# Fitting an antibody to a helix and sheet of a DUF4440 protein

A surface that mixes hydrocarbon side chains, charged groups and exposed backbone poses a difficult chemical problem. A binder must cover the nonpolar parts without leaving polar groups stranded away from water. The site considered here, on a DUF4440 domain-containing protein from a Flavobacteriaceae bacterium, spans a helix and neighboring β-strands, and the binder is an antibody Fv. All structures and binding outcomes below are computed, and none is measured.

Target sequence: MFQSQFIFLFILFGLQMQAQTFQKDSLALVSVLQAQEKAWNAYDIDTFMEGYWKSPNLVFCGSGGPVYGWNATKKRYKQAYDNQEKMGKLQFTILNVHALTNNVMQLIGRFQLSRKPKNTSGYFTLLWKRIDGEWKIVSDHTSASS

Starting antibody: VH: QVQLTESGPGLVAPSQSLSITCTVSGFSLFNFPVHWVRQPPGKGLEWLVVIMGGGLTSYNSALKSRLSISKDNSKSQVFLKMNSLQTDDTAMYYCARLDFDTYWGQGTTLTVSS VL: DIELTQSPATLSVTPGDSVSLSCRASQSVSSNLHWYQQKSHESPRLLIKYASTLQSGIPSRFSGSGSGTDFTLSINSVETEDFGMYFCQQNSIGTYTFGGGTKLEIK

Computed backbone of the complex, before any changes:
Amino acid sequence: MFQSQFIFLFILFGLQMQAQTFQKDSLALVSVLQAQEKAWNAYDIDTFMEGYWKSPNLVFCGSGGPVYGWNATKKRYKQAYDNQEKMGKLQFTILNVHALTNNVMQLIGRFQLSRKPKNTSGYFTLLWKRIDGEWKIVSDHTSASS
Amino acid sequence: QVQLTESGPGLVAPSQSLSITCTVSGFSLFNFPVHWVRQPPGKGLEWLVVIMGGGLTSYNSALKSRLSISKDNSKSQVFLKMNSLQTDDTAMYYCARLDFDTYWGQGTTLTVSS
Amino acid sequence: DIELTQSPATLSVTPGDSVSLSCRASQSVSSNLHWYQQKSHESPRLLIKYASTLQSGIPSRFSGSGSGTDFTLSINSVETEDFGMYFCQQNSIGTYTFGGGTKLEIK
Repeated sequence: MFQSQFIFLFILFGLQMQAQTFQKDSLALVSVLQAQEKAWNAYDIDTFMEGYWKSPNLVFCGSGGPVYGWNATKKRYKQAYDNQEKMGKLQFTILNVHALTNNVMQLIGRFQLSRKPKNTSGYFTLLWKRIDGEWKIVSDHTSASS
Repeated sequence: QVQLTESGPGLVAPSQSLSITCTVSGFSLFNFPVHWVRQPPGKGLEWLVVIMGGGLTSYNSALKSRLSISKDNSKSQVFLKMNSLQTDDTAMYYCARLDFDTYWGQGTTLTVSS
Repeated sequence: DIELTQSPATLSVTPGDSVSLSCRASQSVSSNLHWYQQKSHESPRLLIKYASTLQSGIPSRFSGSGSGTDFTLSINSVETEDFGMYFCQQNSIGTYTFGGGTKLEIK
């Protein structure tokens, strides 16, 4: 009985620590997306790209198919959005964030891109890894609704 | 059809705690954020808190020390708790979806009076 | 935190008048600003999303404009059903703010 109460208290403490870690890690992802949104809306693709894993193993898959590597992804963004009118104004909305492991998280969200002649919107799935103490997007799959 | 319905105690004494429930249908709490918003009589709307899919929460900073939100995905219920109630916490309390499409509950009135 | 200041607090008009309601943000919200109508004893109703996009089912006499910090809701030829409260709302990822509201009332 006494040992069972002690084990129960350790289990409750561990669950509370995991919940606090999840909240903290999820907010770190939100902060990266907020920084990306701000960078895009300042027409700063270089800063926007800092949310992504700087690696040849980064995967970005949009309507034009998969792009592999950070440098290639940055080049694709700069080619597709080569002026302020095409970049427009970006807003993210988060639907859910789930921890897959202590170091891997999945985020599903929606983007709105307000621009001429027609707004664009869609959904995305982001896979995140903790790399050198920082959360980075390692896989981005985005589809447009229109 | 998306629906949200609030239920709560109606009348609570000062210094006590509020506990109100939002019951949802037509969507999964696993996938969509749910918000709480209040409105004092004759006054404007005040956003309180959101709980997102997966359980991420974000609170109005002015009220964070007194608020907590939780949910039970299997029961399709979201719970709002507010501690240390005062008479100026008297308001209509709404649960809502505010992201993309918007949906509002009918609201539940809380009166804080001795 | 981002504050939204709505003006005027009250606007008294005759049906048929055209009016503009102002919402100012304490810092840029880009186009992340939405407008709601609330009639007496009802839940709020979305009118305009993303500063200027008219919500489906809302009459075309409503329109929105602005970006950054200054936003306007316009009503061409106010009808008797339009009297009530109007709120602007901004959202950043995970944080939300409502303005204090403008009461549109019959003169």

Numbering runs sequentially along each chain. Antibody residues are labeled heavy or light, and all other residues belong to the target. Each design is made from, and compared with, the best one so far, called the reference.

## The loops beside the helix

At the start, heavy L56 and light I93 rest on the helix, while heavy G53 pairs with the strand backbone at L95 and V97. Light Y50 reaches across the sheet to R110.

The first design combines heavy L56T and light N32R, and predicted binding deteriorates sharply. Heavy L56, in CDR-H2, lies against S26 and L27, whereas the smaller threonine meets F22 in a shifted pose. In CDR-L1, the arginine gives up the asparagine's contact with Q91 to touch Q34, form a salt bridge with E37 and hydrogen-bond to the F92 backbone. Meanwhile heavy M52 leaves I94 and light I93 leaves V30. The new polar bonds apparently cannot repay the lost packing, although neither replacement is tested alone.

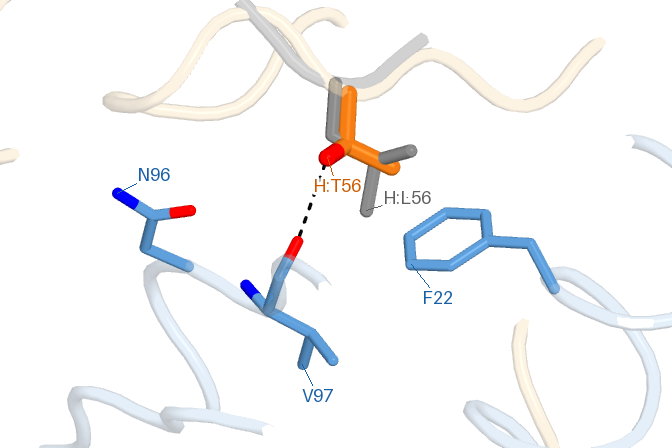
Heavy L56T near F22, N96 and V97, with the old binder laid onto the new pose, the old side chain gray, the new one orange and target residues blue. Dashes in these pictures mark polar contacts in a single prediction; the text counts only contacts that most of the models share.

With light I93L, modelled engagement of the target intensifies. Both isomers, in CDR-L3, contact V30, L33 and Q34 on the helix and F92 and I94 on the strand. The leucine variant adds a hydrogen bond from its backbone to Q34, and heavy D99 gains contact with L95. Leucine branches farther from the backbone, which may let it settle more comfortably into this largely nonpolar patch. This design becomes the reference.

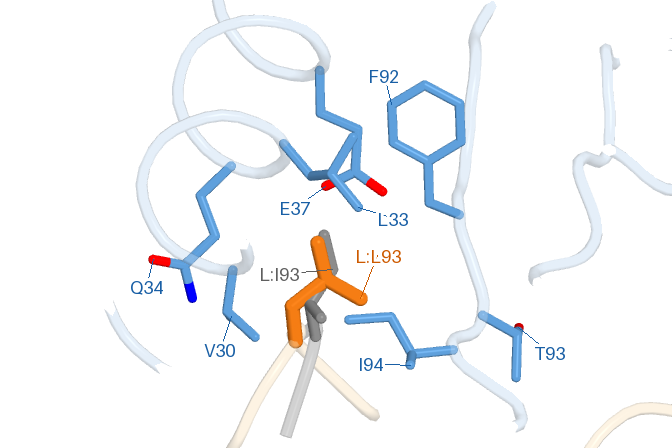
Light I93L among V30, L33, Q34, F92 and I94.

## The strand edge and sheet face

Together, heavy F30N, heavy N31D and light G94L boost predicted affinity. In CDR-H1, heavy N30 loses the ring's packing against H98 but keeps the backbone hydrogen bond to it and adds one to N96. Heavy D31 retains its predecessor's backbone bond to N96. Where glycine makes no lasting contact, light L94 now covers V30 and I94. Burying this hydrocarbon is a plausible source of the gain, but credit cannot be divided among the replacements. All three are carried forward.

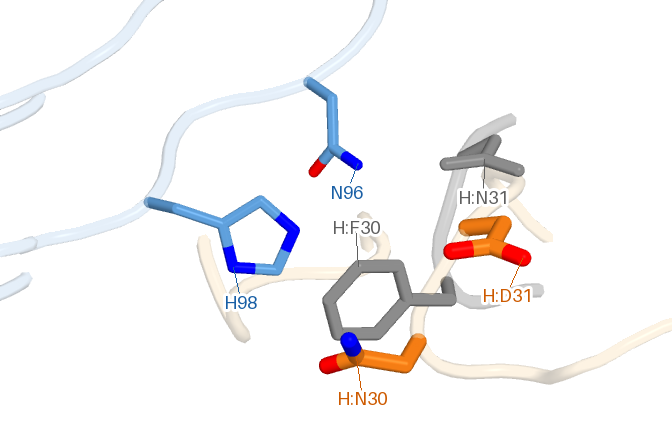
Heavy F30N and heavy N31D beside N96 and H98.

Relative to the reference, heavy M52Y seems to leave predicted complex formation unaffected. Tyrosine lies against I94 and L95 just as methionine does, so a ring can evidently cover this surface too. Light L93 gains contact with F92, but heavy P33 loses L95 and light N91 loses its backbone bond to T93. Methionine stays.

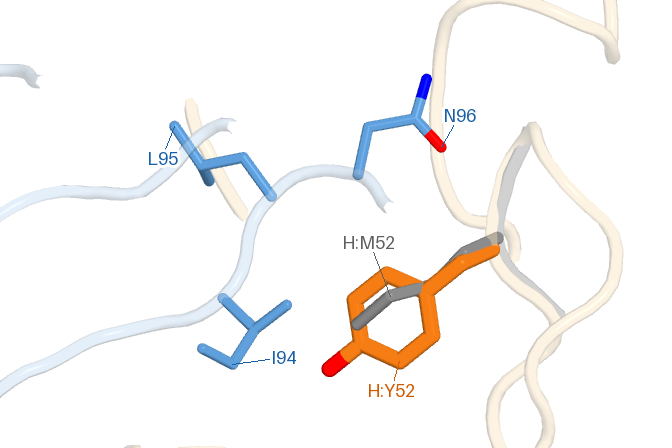
Heavy M52Y with I94, L95 and N96.

The next design, heavy S58G with light N91D, does essentially nothing to computed binding. Neither residue at heavy 58 makes a persistent contact. Light D91 preserves the asparagine's contacts with T93 and adds a further hydrogen bond there and a salt bridge to R110, while heavy T57 loses its bonds to Q23. That loss, or the cost of stripping water from the charges, may cancel the benefit. The reference is unchanged.

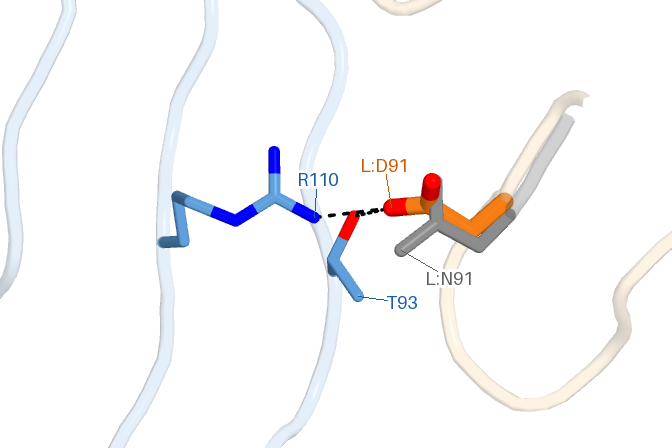
Light N91D beside T93 and R110.

Computationally, the antibody carrying heavy F100L binds comparably to the reference. Either side chain at this CDR-H3 position touches Y123, which suggests that the contact needs nonpolar bulk without requiring an aromatic ring. Phenylalanine is retained.

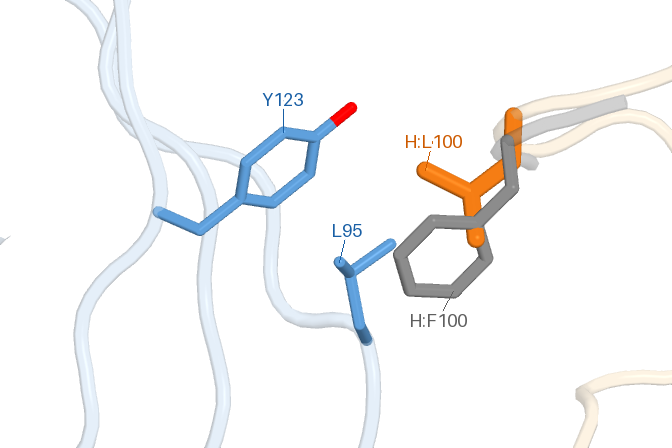
Heavy F100L near L95 and Y123.

After heavy D31Q and heavy T57L, predicted binding improves. Heavy Q31 keeps the backbone bond to N96. Heavy L57 keeps the backbone bond to Q23, though it lacks the threonine's additional hydrogen bond. The larger changes occur nearby: heavy F32 settles against L95, and heavy G53 pairs backbone to backbone with L95 and V97, while heavy N30, G53 and G54 release N96. The loops may thus fit the strand edge better, but which replacement is responsible is unresolved. Both enter the reference.

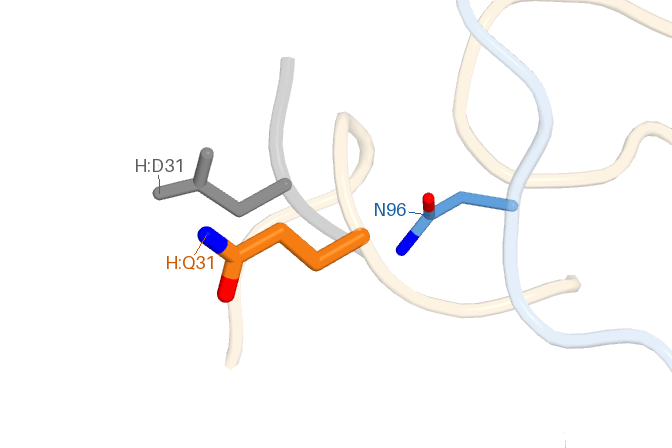
Heavy D31Q beside N96.

In the heavy Q31R variant, modelled engagement wanes. The backbone bond to N96 survives, but heavy F32 and P33 both lose L95. Heavy G53 also loses its pairing with L95 and, with heavy G54, bonds to N96 again. The side chain at heavy 31 therefore seems to matter indirectly, through the seating of its neighbors. Glutamine stays.

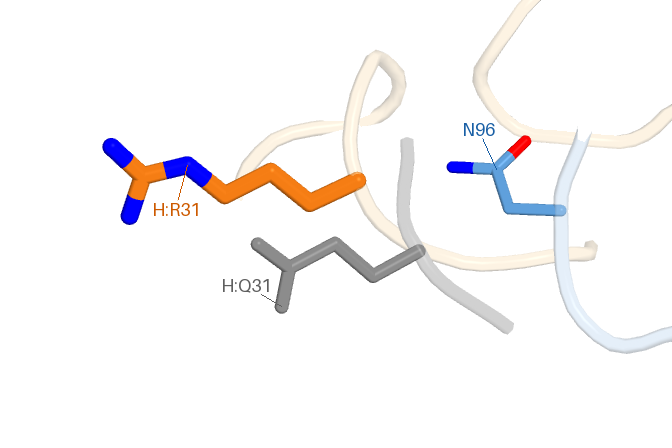
Heavy Q31R beside N96.

## CDR-L3 and CDR-H2 between helix and strand

The replacement light L94H severely compromises predicted affinity. In the current reference the leucine spans L27 and V30. Histidine holds only V30, and the adjacent light L93 loses contact with E37. A flat, polar ring is probably a poor match for these aliphatic side chains. Because the replacement is made alone, it shows directly how sensitive this position is, and leucine is kept.

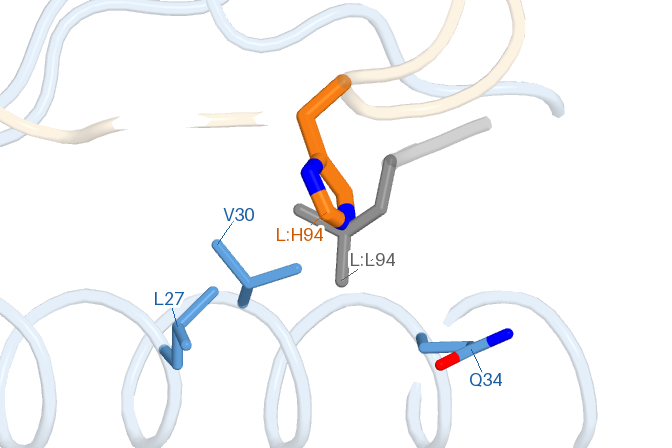
Light L94H facing L27, V30 and Q34.

The combination of heavy G54S, heavy D99V and light L94H seems to disfavor complex formation strongly in the model. Heavy G54 only grazes the target, whereas serine contacts F22 and hydrogen-bonds to N96 and the V97 backbone. Heavy V99 loses the aspartate's contact with L95, and light H94 again misses L27. The pose shifts, and CDR-H1 loses its hold on H98, N96 and L95. Since the histidine alone produces a large decline, the other replacements cannot be judged separately. None is adopted.

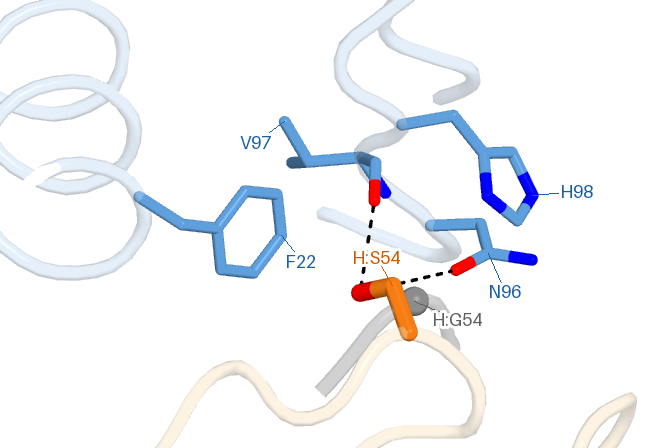
Heavy G54S among F22, N96, V97 and H98.

What heavy L56N, light V29L and light S31L do to computed binding is reduce it. Neither new light-chain leucine makes a stable contact, and the residues they replace touch the target little or not at all. Heavy N56 abandons S26 and L27 for F22 and a hydrogen bond to the V97 backbone. As with threonine at this position, the pose moves and heavy M52 leaves I94. The recurrence suggests that heavy L56 helps position the loop, although neither design isolates it. The reference stands.

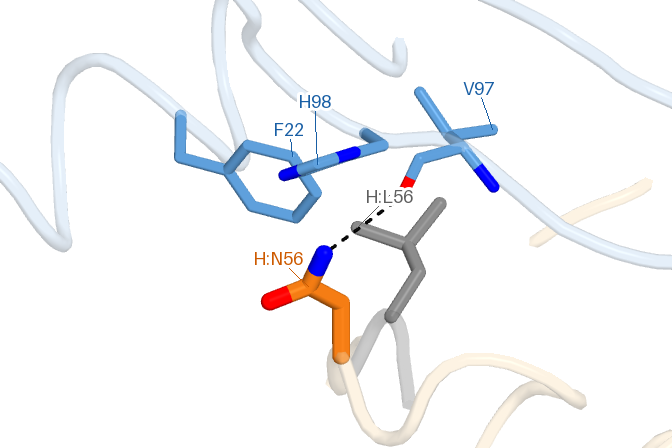
Heavy L56N near F22, V97 and H98, with the old binder laid onto the new pose.

## The heavy-chain loops and the light-chain rim

Computationally, the design carrying heavy Q31E, heavy G54N and heavy L57T binds far less favorably than the reference. No reliable pose emerges, so contacts cannot explain the result. In the reference, heavy Q31 and L57 bond through their backbones to N96 and Q23, and heavy G54 skims the strand. Threonine at heavy 57 is compatible with earlier references, which makes the new charge or the loss of glycine the likelier cause. The design is set aside.

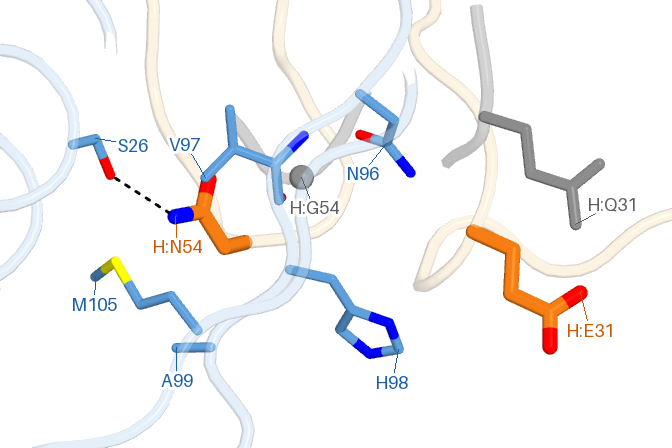
Heavy G54N and heavy Q31E with S26, N96, V97 and H98.

Predicted binding after heavy F32R, light S30K and light Y50K deteriorates greatly. Heavy R32 loses the phenylalanine's contact with L95, and the heavy G53 backbone pairing disappears. Light K30, like the serine before it, only brushes the target. Light K50, in CDR-L2, gives up the tyrosine's hydrogen bond to R110 and most of its contact with Q112. Losing both rings and adding positive charge near R110 may each contribute. The reference is retained.

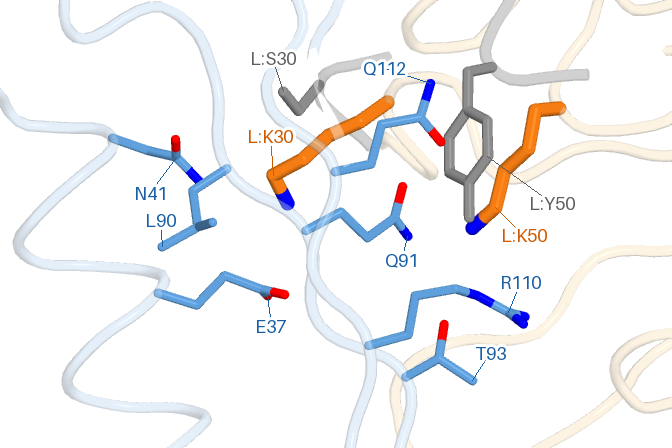
Light Y50K and light S30K near N41, L90, Q91, R110 and Q112.

With heavy M52H and heavy L56I, modelled engagement wanes drastically, and the antibody cannot be placed with any certainty. In the reference, heavy M52 covers I94 and heavy L56 covers S26 and L27. Histidine is more polar than the methionine or tyrosine accepted at heavy 52, and isoleucine changes the branching at heavy 56. Either could disturb the fit, but there are no dependable contacts to decide between them. Neither is kept.

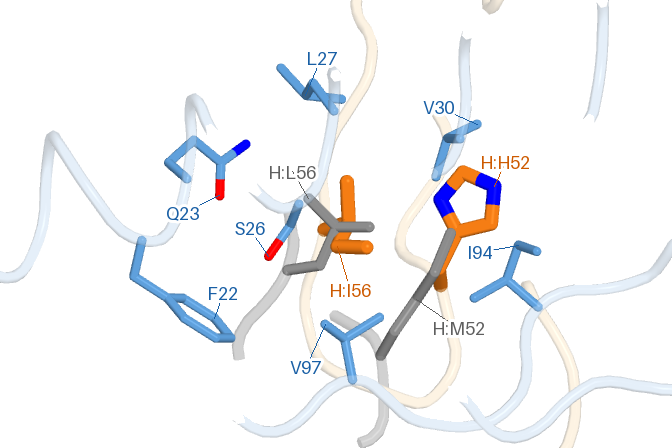
Heavy L56I and heavy M52H with F22, S26, L27, V30 and I94.

## What the target asks of a binder

The best design overall is the seventh, which differs from the start by heavy F30N, N31Q and T57L and light I93L and G94L. It is predicted to bind far better than the starting antibody, with a confidently modelled interface.

Final antibody: VH: QVQLTESGPGLVAPSQSLSITCTVSGFSLNQFPVHWVRQPPGKGLEWLVVIMGGGLLSYNSALKSRLSISKDNSKSQVFLKMNSLQTDDTAMYYCARLDFDTYWGQGTTLTVSS VL: DIELTQSPATLSVTPGDSVSLSCRASQSVSSNLHWYQQKSHESPRLLIKYASTLQSGIPSRFSGSGSGTDFTLSINSVETEDFGMYFCQQNSLLTYTFGGGTKLEIK

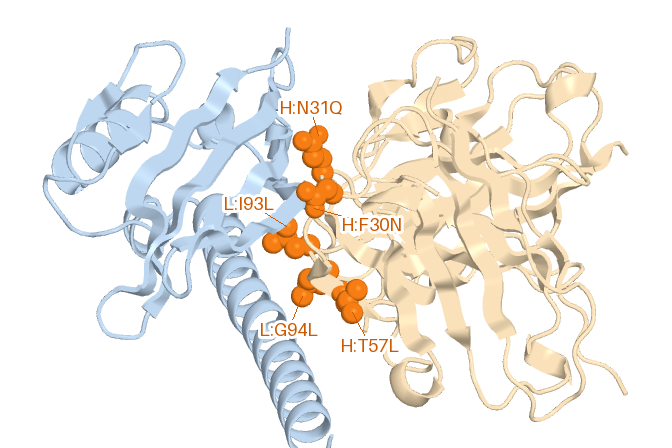
The final complex, with the target pale blue, the antibody pale orange and side chains that differ from the start as orange spheres.

The predictions favor aliphatic side chains where the helix meets the strand. The clearest evidence is for leucine at light 93, against V30, L33, F92 and I94, and at light 94, against L27 and V30. Leucine at heavy 56 also appears useful, while heavy 52 accepts methionine or tyrosine over I94.

Along the strand, the favored arrangement has heavy F32 and P33 covering L95, heavy G53 paired with the backbone, and heavy N30 and Q31 bonded through their backbones to H98 and N96. Heavy L57 bonds similarly to Q23. On the sheet, light Y50 engages R110 and Q112, and heavy 100 takes either phenylalanine or leucine.

The models argue against histidine at light 94 and arginine at heavy 31. Less certainly, since these changes come in combinations, they discourage replacing heavy G54 or L56 and exchanging the aromatic residues at heavy 32 and light 50 for positive charges. Added salt bridges bring no predicted gain in these designs, which favor preserving the nonpolar packing and backbone pairing first.